Designing a nanobody against a TetR family regulator from Azospirillum

How does a binder cover a helical surface where nonpolar side chains lie among charged ones? Burying the first kind is generally favorable, while burying the second costs energy unless new partners replace the lost water. This is the problem posed by a site on a putative TetR family transcriptional regulator from Azospirillum.

Target sequence: MPAGTSVRRTAILTIAGRAFLRQGYADASMDGIAAEVGGSKSTLYRYFPSKAALFAAYVEEIGTLTWSALAAVQVEEKGTEAVLEDTARAYLDLILSPSALAVTRLVMAETGRFPEIGRIFYERGIRRAESQIAAILQRLAERSDVPGWNFLALPGAAAHFRALCEAGLHEKCLWGVYESASPEDVGSVAQQAVARFLRGCLGQIYL

Starting nanobody: QVQLQESGGGLVQAGGSLRLSCAASGNIYSINIMGWYRQAPGKEREFVAAITSSGRTNYADSVKGRFTISRDNAKNTVYLQMNSLKPEDTAVYYCASAADPYWGQGTQVTVSS

Predicted complex (target, then binder):
Amino acid sequence: MPAGTSVRRTAILTIAGRAFLRQGYADASMDGIAAEVGGSKSTLYRYFPSKAALFAAYVEEIGTLTWSALAAVQVEEKGTEAVLEDTARAYLDLILSPSALAVTRLVMAETGRFPEIGRIFYERGIRRAESQIAAILQRLAERSDVPGWNFLALPGAAAHFRALCEAGLHEKCLWGVYESASPEDVGSVAQQAVARFLRGCLGQIYL
Amino acid sequence: QVQLQESGGGLVQAGGSLRLSCAASGNIYSINIMGWYRQAPGKEREFVAAITSSGRTNYADSVKGRFTISRDNAKNTVYLQMNSLKPEDTAVYYCASAADPYWGQGTQVTVSS
Repeated sequence: MPAGTSVRRTAILTIAGRAFLRQGYADASMDGIAAEVGGSKSTLYRYFPSKAALFAAYVEEIGTLTWSALAAVQVEEKGTEAVLEDTARAYLDLILSPSALAVTRLVMAETGRFPEIGRIFYERGIRRAESQIAAILQRLAERSDVPGWNFLALPGAAAHFRALCEAGLHEKCLWGVYESASPEDVGSVAQQAVARFLRGCLGQIYL
Repeated sequence: QVQLQESGGGLVQAGGSLRLSCAASGNIYSINIMGWYRQAPGKEREFVAAITSSGRTNYADSVKGRFTISRDNAKNTVYLQMNSLKPEDTAVYYCASAADPYWGQGTQVTVSS
């Protein structure tokens, strides 16, 4: 892929994201986005054939660094708790970011009218995060140093881990009770989520 | 609304060091995973390193032990200290943040043999 094409695609996504978050999905238009990008409308459509395709690409792009970081988590070099804390902290940094909070609110508000954005957000955001978490849980379950860890790979475990991370702080930020979180709060929530997740998993084995 | 400005690239001999900086501006939120990618001519963009707001780091295998990512939340700045540079580290280095598709213009790093 030529470097100029990659730069153009990124510029389009930045402008599109701004349009979606300021105007909403309904009111953002391909014509308006093309005008702000510069160049022809046909150039925009060559990259993204529809508003839904553009939104899907935007949702994927906002998670890209987080998915890369999660894929790079060093499962064999750290204890289970440290691996899960790395995972939780990366995930929390994503979902608590201003853009992620804004996209989540947009989808919640508009998916009843535009079901495609709900499906896109679920597939490219939520399910993508669960897949990355599940891969880490699977790698932990394959280690021989923790008896009974195979239950970490059970259906639903990644979703439960995700939900524990989202409890409390994320809700308060999402509803606007808090304007923002601090790194210290993120750390505390991550530690709690991991502790509760591990107690639930280990208790299932021994209790 | 986060805007990223990379700096610190240049020409360096193999075995040398460089420190890249990425200043983030816009919202005052410090909750954002930040990191670096690189792209050599004719190759796909490659993950280099990431750091969470709370200081946890991840590195690509190809740079582990040689590169160190750090951040100064008060200055909204992320650093990449690159030691023991090799010609295969030659690339444009891009700063990135979670939940923001912005990739800056990049900063060129060239490592001569």

All structures and effects here are predictions, and none rests on a measurement. Numbering runs sequentially along each chain, without an antibody scheme. Each candidate is made from, and compared with, the template, meaning the best design so far.

Q: Is binding impaired by S53F?

A: Yes, it is predicted to be severely impaired. In CDR2, S53 hydrogen bonds to target D93 through both backbone and side chain and rests against target P183. Phenylalanine has no hydroxyl and probably too much bulk, and the candidate finds no reliable binding position. The template keeps S53.

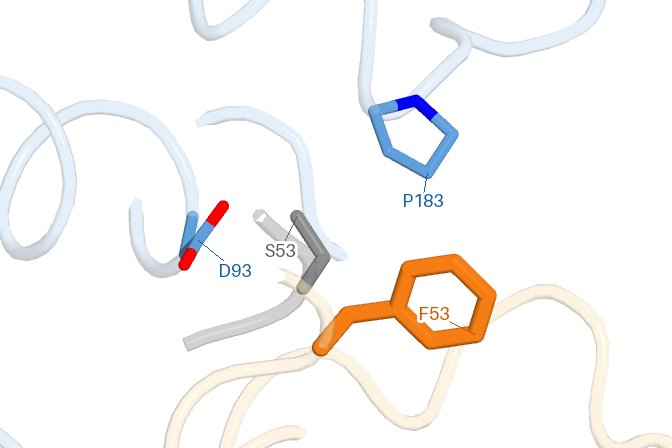
S53F with target D93 and P183; close-ups show the old side chain in gray, the new one in orange and target residues in blue. Here and below, any dashes link polar atoms that lie close in one sampled model; some don't hold up in repeat predictions, and the text doesn't count them.

Q: Would Y29G make a stronger or a weaker binder?

A: Stronger, by prediction. In CDR1, Y29 lies against target P98 and S180, whereas glycine only grazes P98. Binder S30 gains a hydrogen bond to the backbone of target A181, suggesting that removing the ring lets the loop settle more favorably. Y29G enters the template.

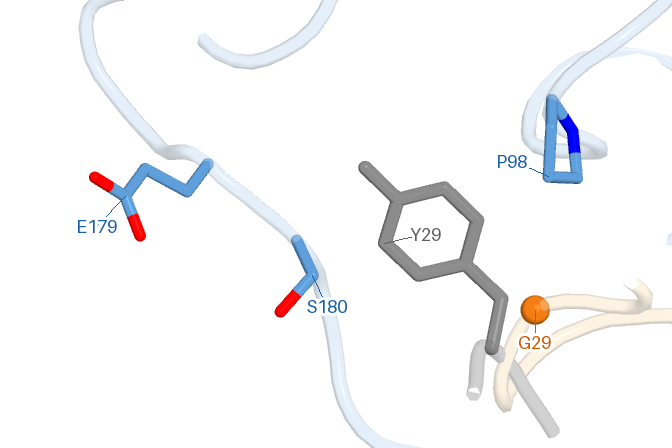
Y29G with target P98, E179 and S180.

Q: Is binding better after I33V, or not?

A: It is not; predicted binding is much worse. In CDR1, I33 contacts target L65 and makes a backbone hydrogen bond to target D93. Valine touches both but lacks that bond. Binder S30 also loses its new hydrogen bond, and binder T52 its contact with target R89. The shorter side chain may seat the loops less well. I33 stays.

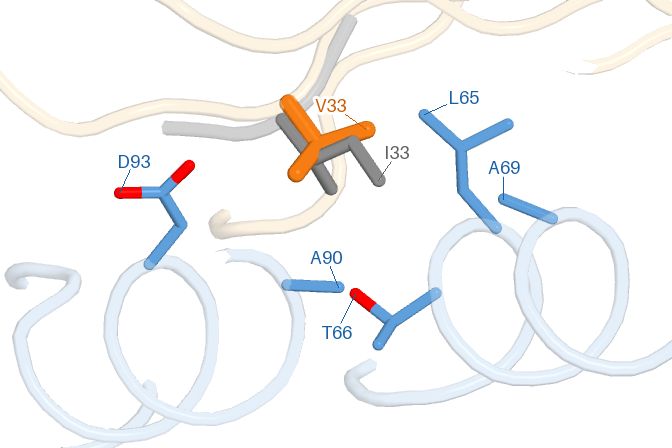
I33V with target L65, T66, A69, A90 and D93.

Q: Does G35D/T52V weaken or strengthen the association?

A: It greatly weakens the modelled association, leaving no dependable pose. Binder G35 sits just within reach of target L65, so aspartate might push a charge against a nonpolar surface. Binder T52, which contacts target R89 and A90, loses its hydroxyl. Either replacement could be responsible, and neither is kept.

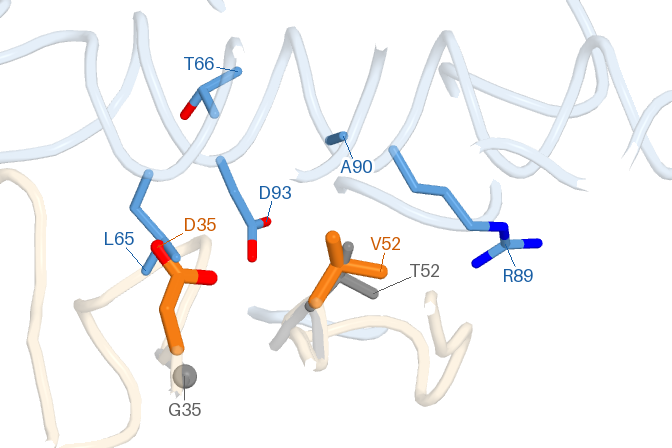
G35D/T52V laid onto the template's pose, with target L65, T66, R89, A90 and D93.

Q: Could A99V boost affinity for the target?

A: No, it is expected to reduce it sharply. In CDR3, the backbone of A99 hydrogen bonds to target S99. With valine the binder shifts, position 99 only brushes target A134, and binder I33 loses its bond to target D93. A branched side chain may not fit the original arrangement. The template is unchanged.

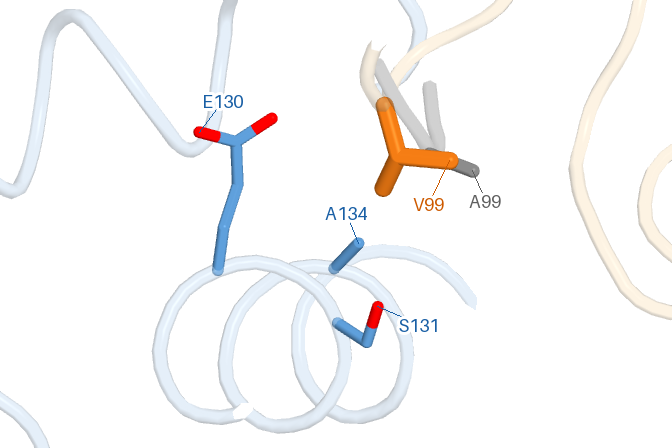
A99V with target E130, S131 and A134, the old binder laid onto the new pose.

Q: Before R56Y goes on an order sheet, does it hurt binding?

A: Yes, predicted binding suffers badly. In CDR2, R56 forms salt bridges with target E85 and D86, despite lying against the like-charged target R89. Neutral tyrosine cannot replace those bridges, which may be why no convincing pose emerges. R56 stays.

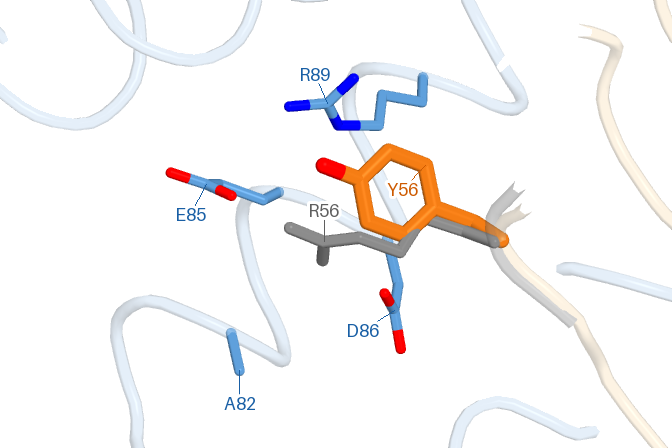
R56Y laid onto the template's pose, with target A82, E85, D86 and R89.

Q: Is binding impaired by A99G/P101I?

A: Not at all; it is predicted to be enhanced. Binder position 99 trades its hydrogen bond to target S99 for a backbone-to-backbone bond with target I62. Where P101 rests on target Y58 and E61, isoleucine only skims target T10, T14 and E61. Adding glycine and removing proline may both free CDR3 to rearrange, but their effects cannot be separated. Both join the template.

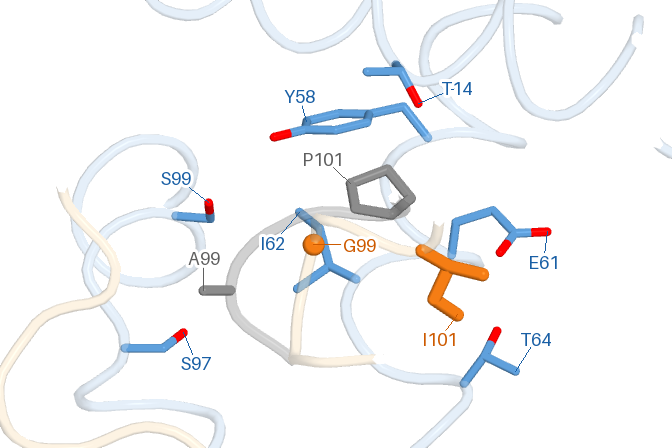
A99G/P101I with target T14, Y58, E61, I62 and S99.

Q: Would I28V/T52V make a stronger or a weaker binder?

A: Far weaker, the prediction suggests. Binder position 28 grazes target P98 either way. At binder position 52, valine keeps threonine's contacts with target R89 and A90 but loses one it now makes with target D93. Both candidates carrying T52V fare badly, casting suspicion on the lost hydroxyl, though neither isolates it. The pair is dropped.

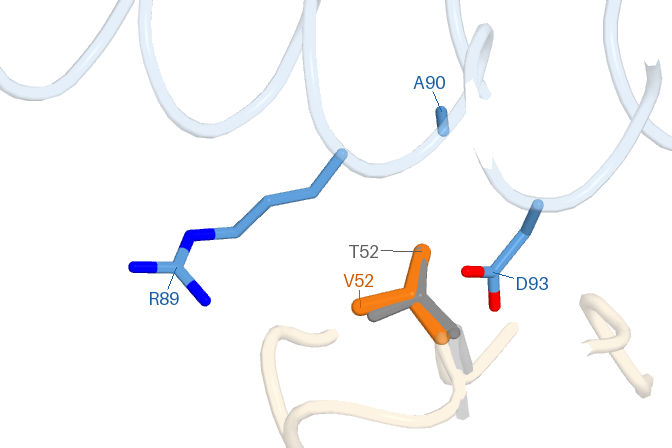
T52V with target R89, A90 and D93.

Q: Is binding better after Y59V, or not?

A: Not better; computed binding is about unchanged. Tyrosine and valine at this CDR2 position both make only glancing contact with target A72 and Q74, so the ring seems to add little. The template keeps Y59.

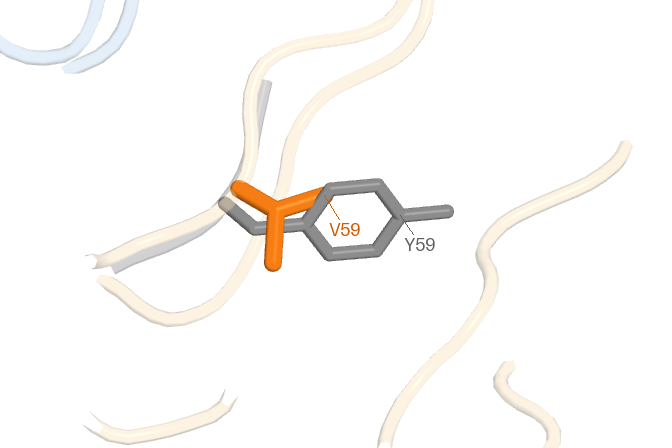
Y59V, with no target residue close enough to be drawn.

Q: Does N58F weaken or strengthen the association?

A: It strengthens the predicted association. In CDR2, N58 lies against target A69 alone, while phenylalanine also reaches target V73, D86 and A90. The ring plausibly covers a largely nonpolar patch that the small, polar amide leaves open. N58F joins the template.

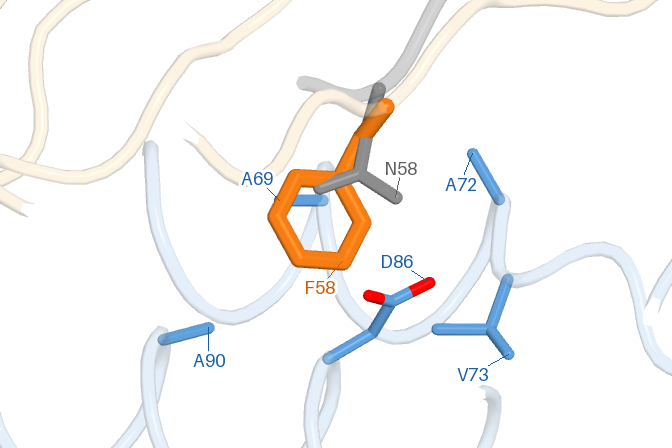
N58F with target A69, A72, V73, D86 and A90.

Q: Could F58Y boost affinity?

A: No, it is expected to stay level. Tyrosine keeps the ring's contacts and adds a hydrogen bond to the backbone of target D86. Binder K64 gains one to target Q74, while binder R56 loses its packing against D86. The new bonds may only repay the cost of shedding water. F58 stays.

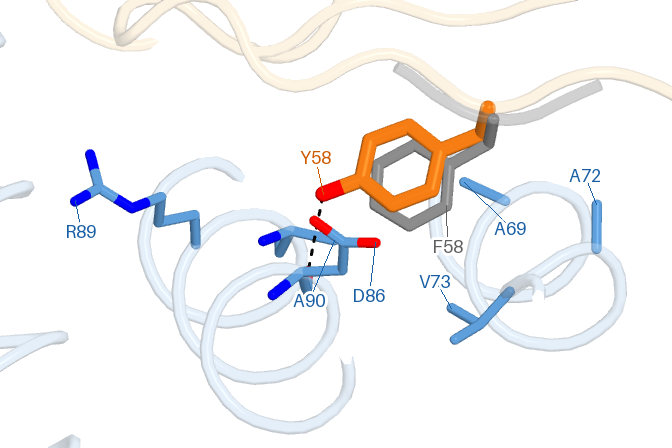
F58Y with target A69, A72, V73, D86, R89 and A90.

Q: Before I order I33L, tell me: does it hurt binding?

A: No, it is predicted to be essentially neutral. Leucine retains target L65 and adds target T66, but lacks the backbone bond to target D93. Binder D100 gains a hydrogen bond to target S99, and binder Y37 loses its packing against target S68. Since leucine and valine both forfeit the D93 bond, valine's smaller size is the likelier cause of its poor showing. The template keeps I33.

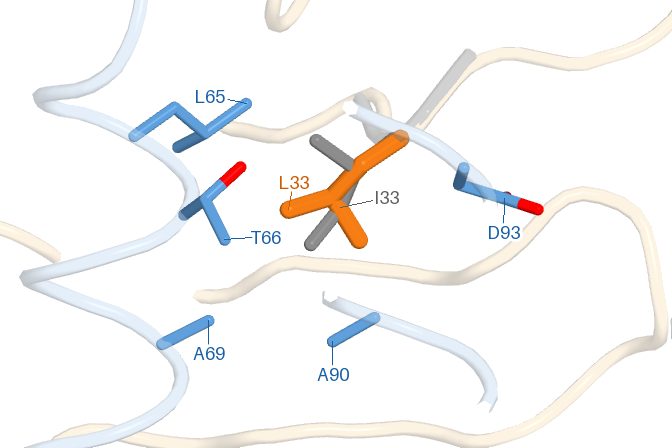
I33L with target L65, T66, A69, A90 and D93.

Q: Is binding impaired by R56D/F58I?

A: Yes, modelled binding is heavily impaired. Aspartate forms a salt bridge with target R89, but gives up those to target E85 and D86 and sits near the negative charge of D86. Isoleucine touches target A69, A72 and V73 without reaching D86 or A90. Binder S54 switches its hydrogen bond from R89 to the backbone of target P183. The charge reversal is a plausible culprit, given R56Y, but losing the ring may matter too. Neither is kept.

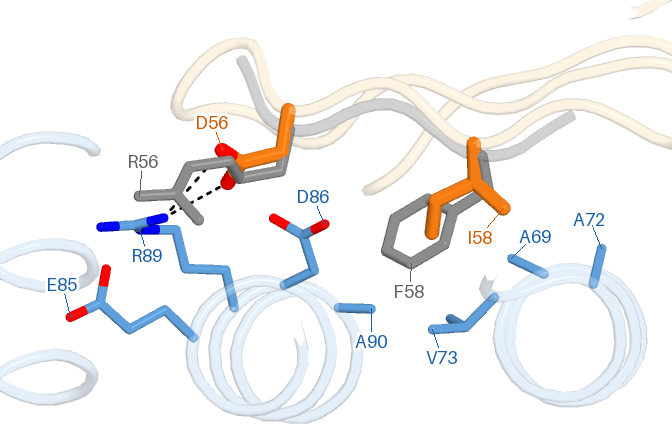
R56D/F58I with target A69, V73, E85, D86, R89 and A90.

Q: Would S97A make a stronger or a weaker binder?

A: Neither; it is predicted to be equivalent. This CDR3 position scarcely meets target L65 with either side chain, so the hydroxyl appears dispensable. Binder S97 stays.

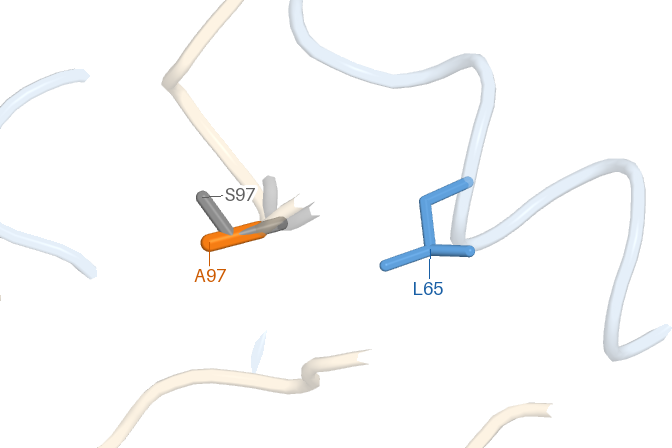
S97A with target L65.

Q: Is binding better after M34Y/I101F, or not?

A: Not better; predicted binding is much the same. Binder position 34 stays at the fringe of target L65. In the current template I101 nestles against target L13, Y58 and E61, whereas phenylalanine only brushes target T14. Binder I33 also loses its bond to target D93. The contacts do not explain why these losses cost so little. The template is unchanged.

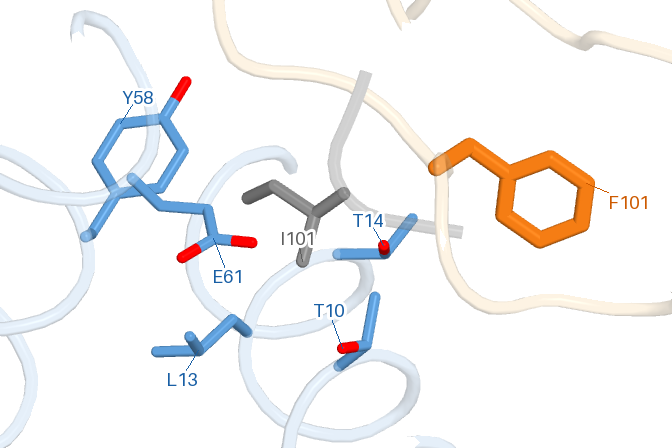
I101F with target T10, L13, T14, Y58 and E61.

Q: Does S97N weaken or strengthen the association?

A: It does neither in the model. Like serine, asparagine makes only marginal contact with target L65, and its amide finds no partner on the target. It is not carried forward.

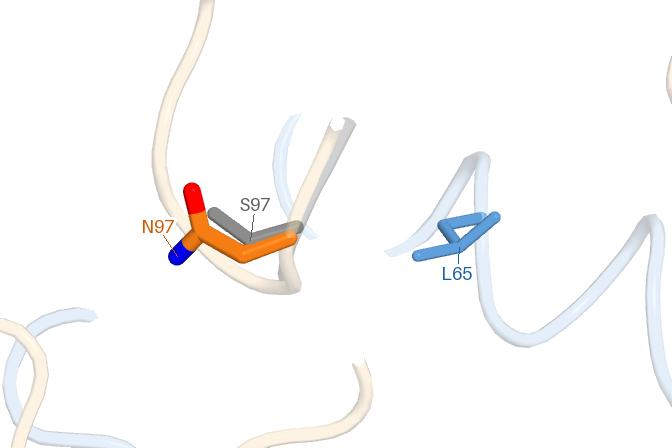
S97N with target L65.

Q: Could Y102D boost affinity?

A: No, predicted binding stays level. In CDR3, Y102 lightly touches target T10 and T14, and aspartate makes no lasting contact, so there is probably little to lose. Y102 stays.

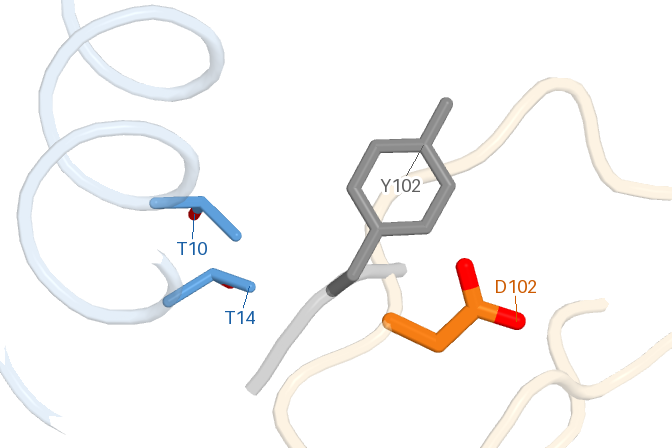
Y102D with target T10 and T14.

The best design overall carries Y29G/N58F/A99G/P101I. It is predicted to bind far better than the starting nanobody, with a confidently modelled interface.

Final sequence: QVQLQESGGGLVQAGGSLRLSCAASGNIGSINIMGWYRQAPGKEREFVAAITSSGRTFYADSVKGRFTISRDNAKNTVYLQMNSLKPEDTAVYYCASAGDIYWGQGTQVTVSS

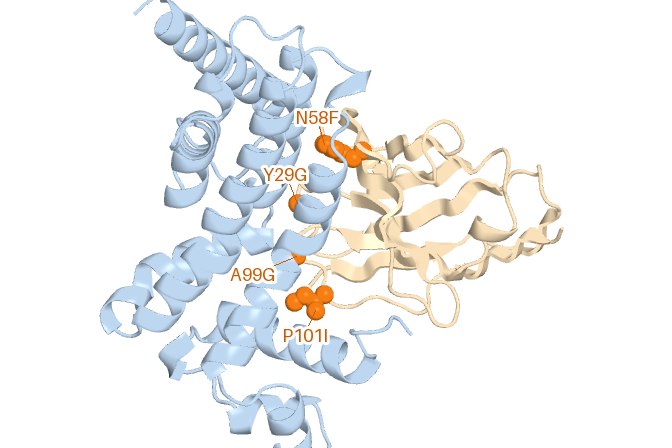
The final complex, with the target pale blue, the binder pale orange and side chains that differ from the start as orange spheres.

For this target, the predictions favor nonpolar cover over the helix bearing L65, A69 and V73. The binder supplies it with isoleucine or leucine at 33, phenylalanine or tyrosine at 58, and the framework rings Y37 and F47, which are never varied. Binder I31, also untested, lies against target D93, L96 and P183. The charged part of the site appears to want polar partners: arginine at 56 for target E85 and D86, serine at 53 for target D93, and probably threonine at 52.

The predictions also favor glycine at binder position 29, and glycine at 99 together with isoleucine at 101, while 59, 97 and 102 are indifferent to the replacements tried. They argue against a bulky ring at 53, valine at 33 or 99, and losing the positive charge at 56, and less certainly against valine at 52 or aspartate at 35.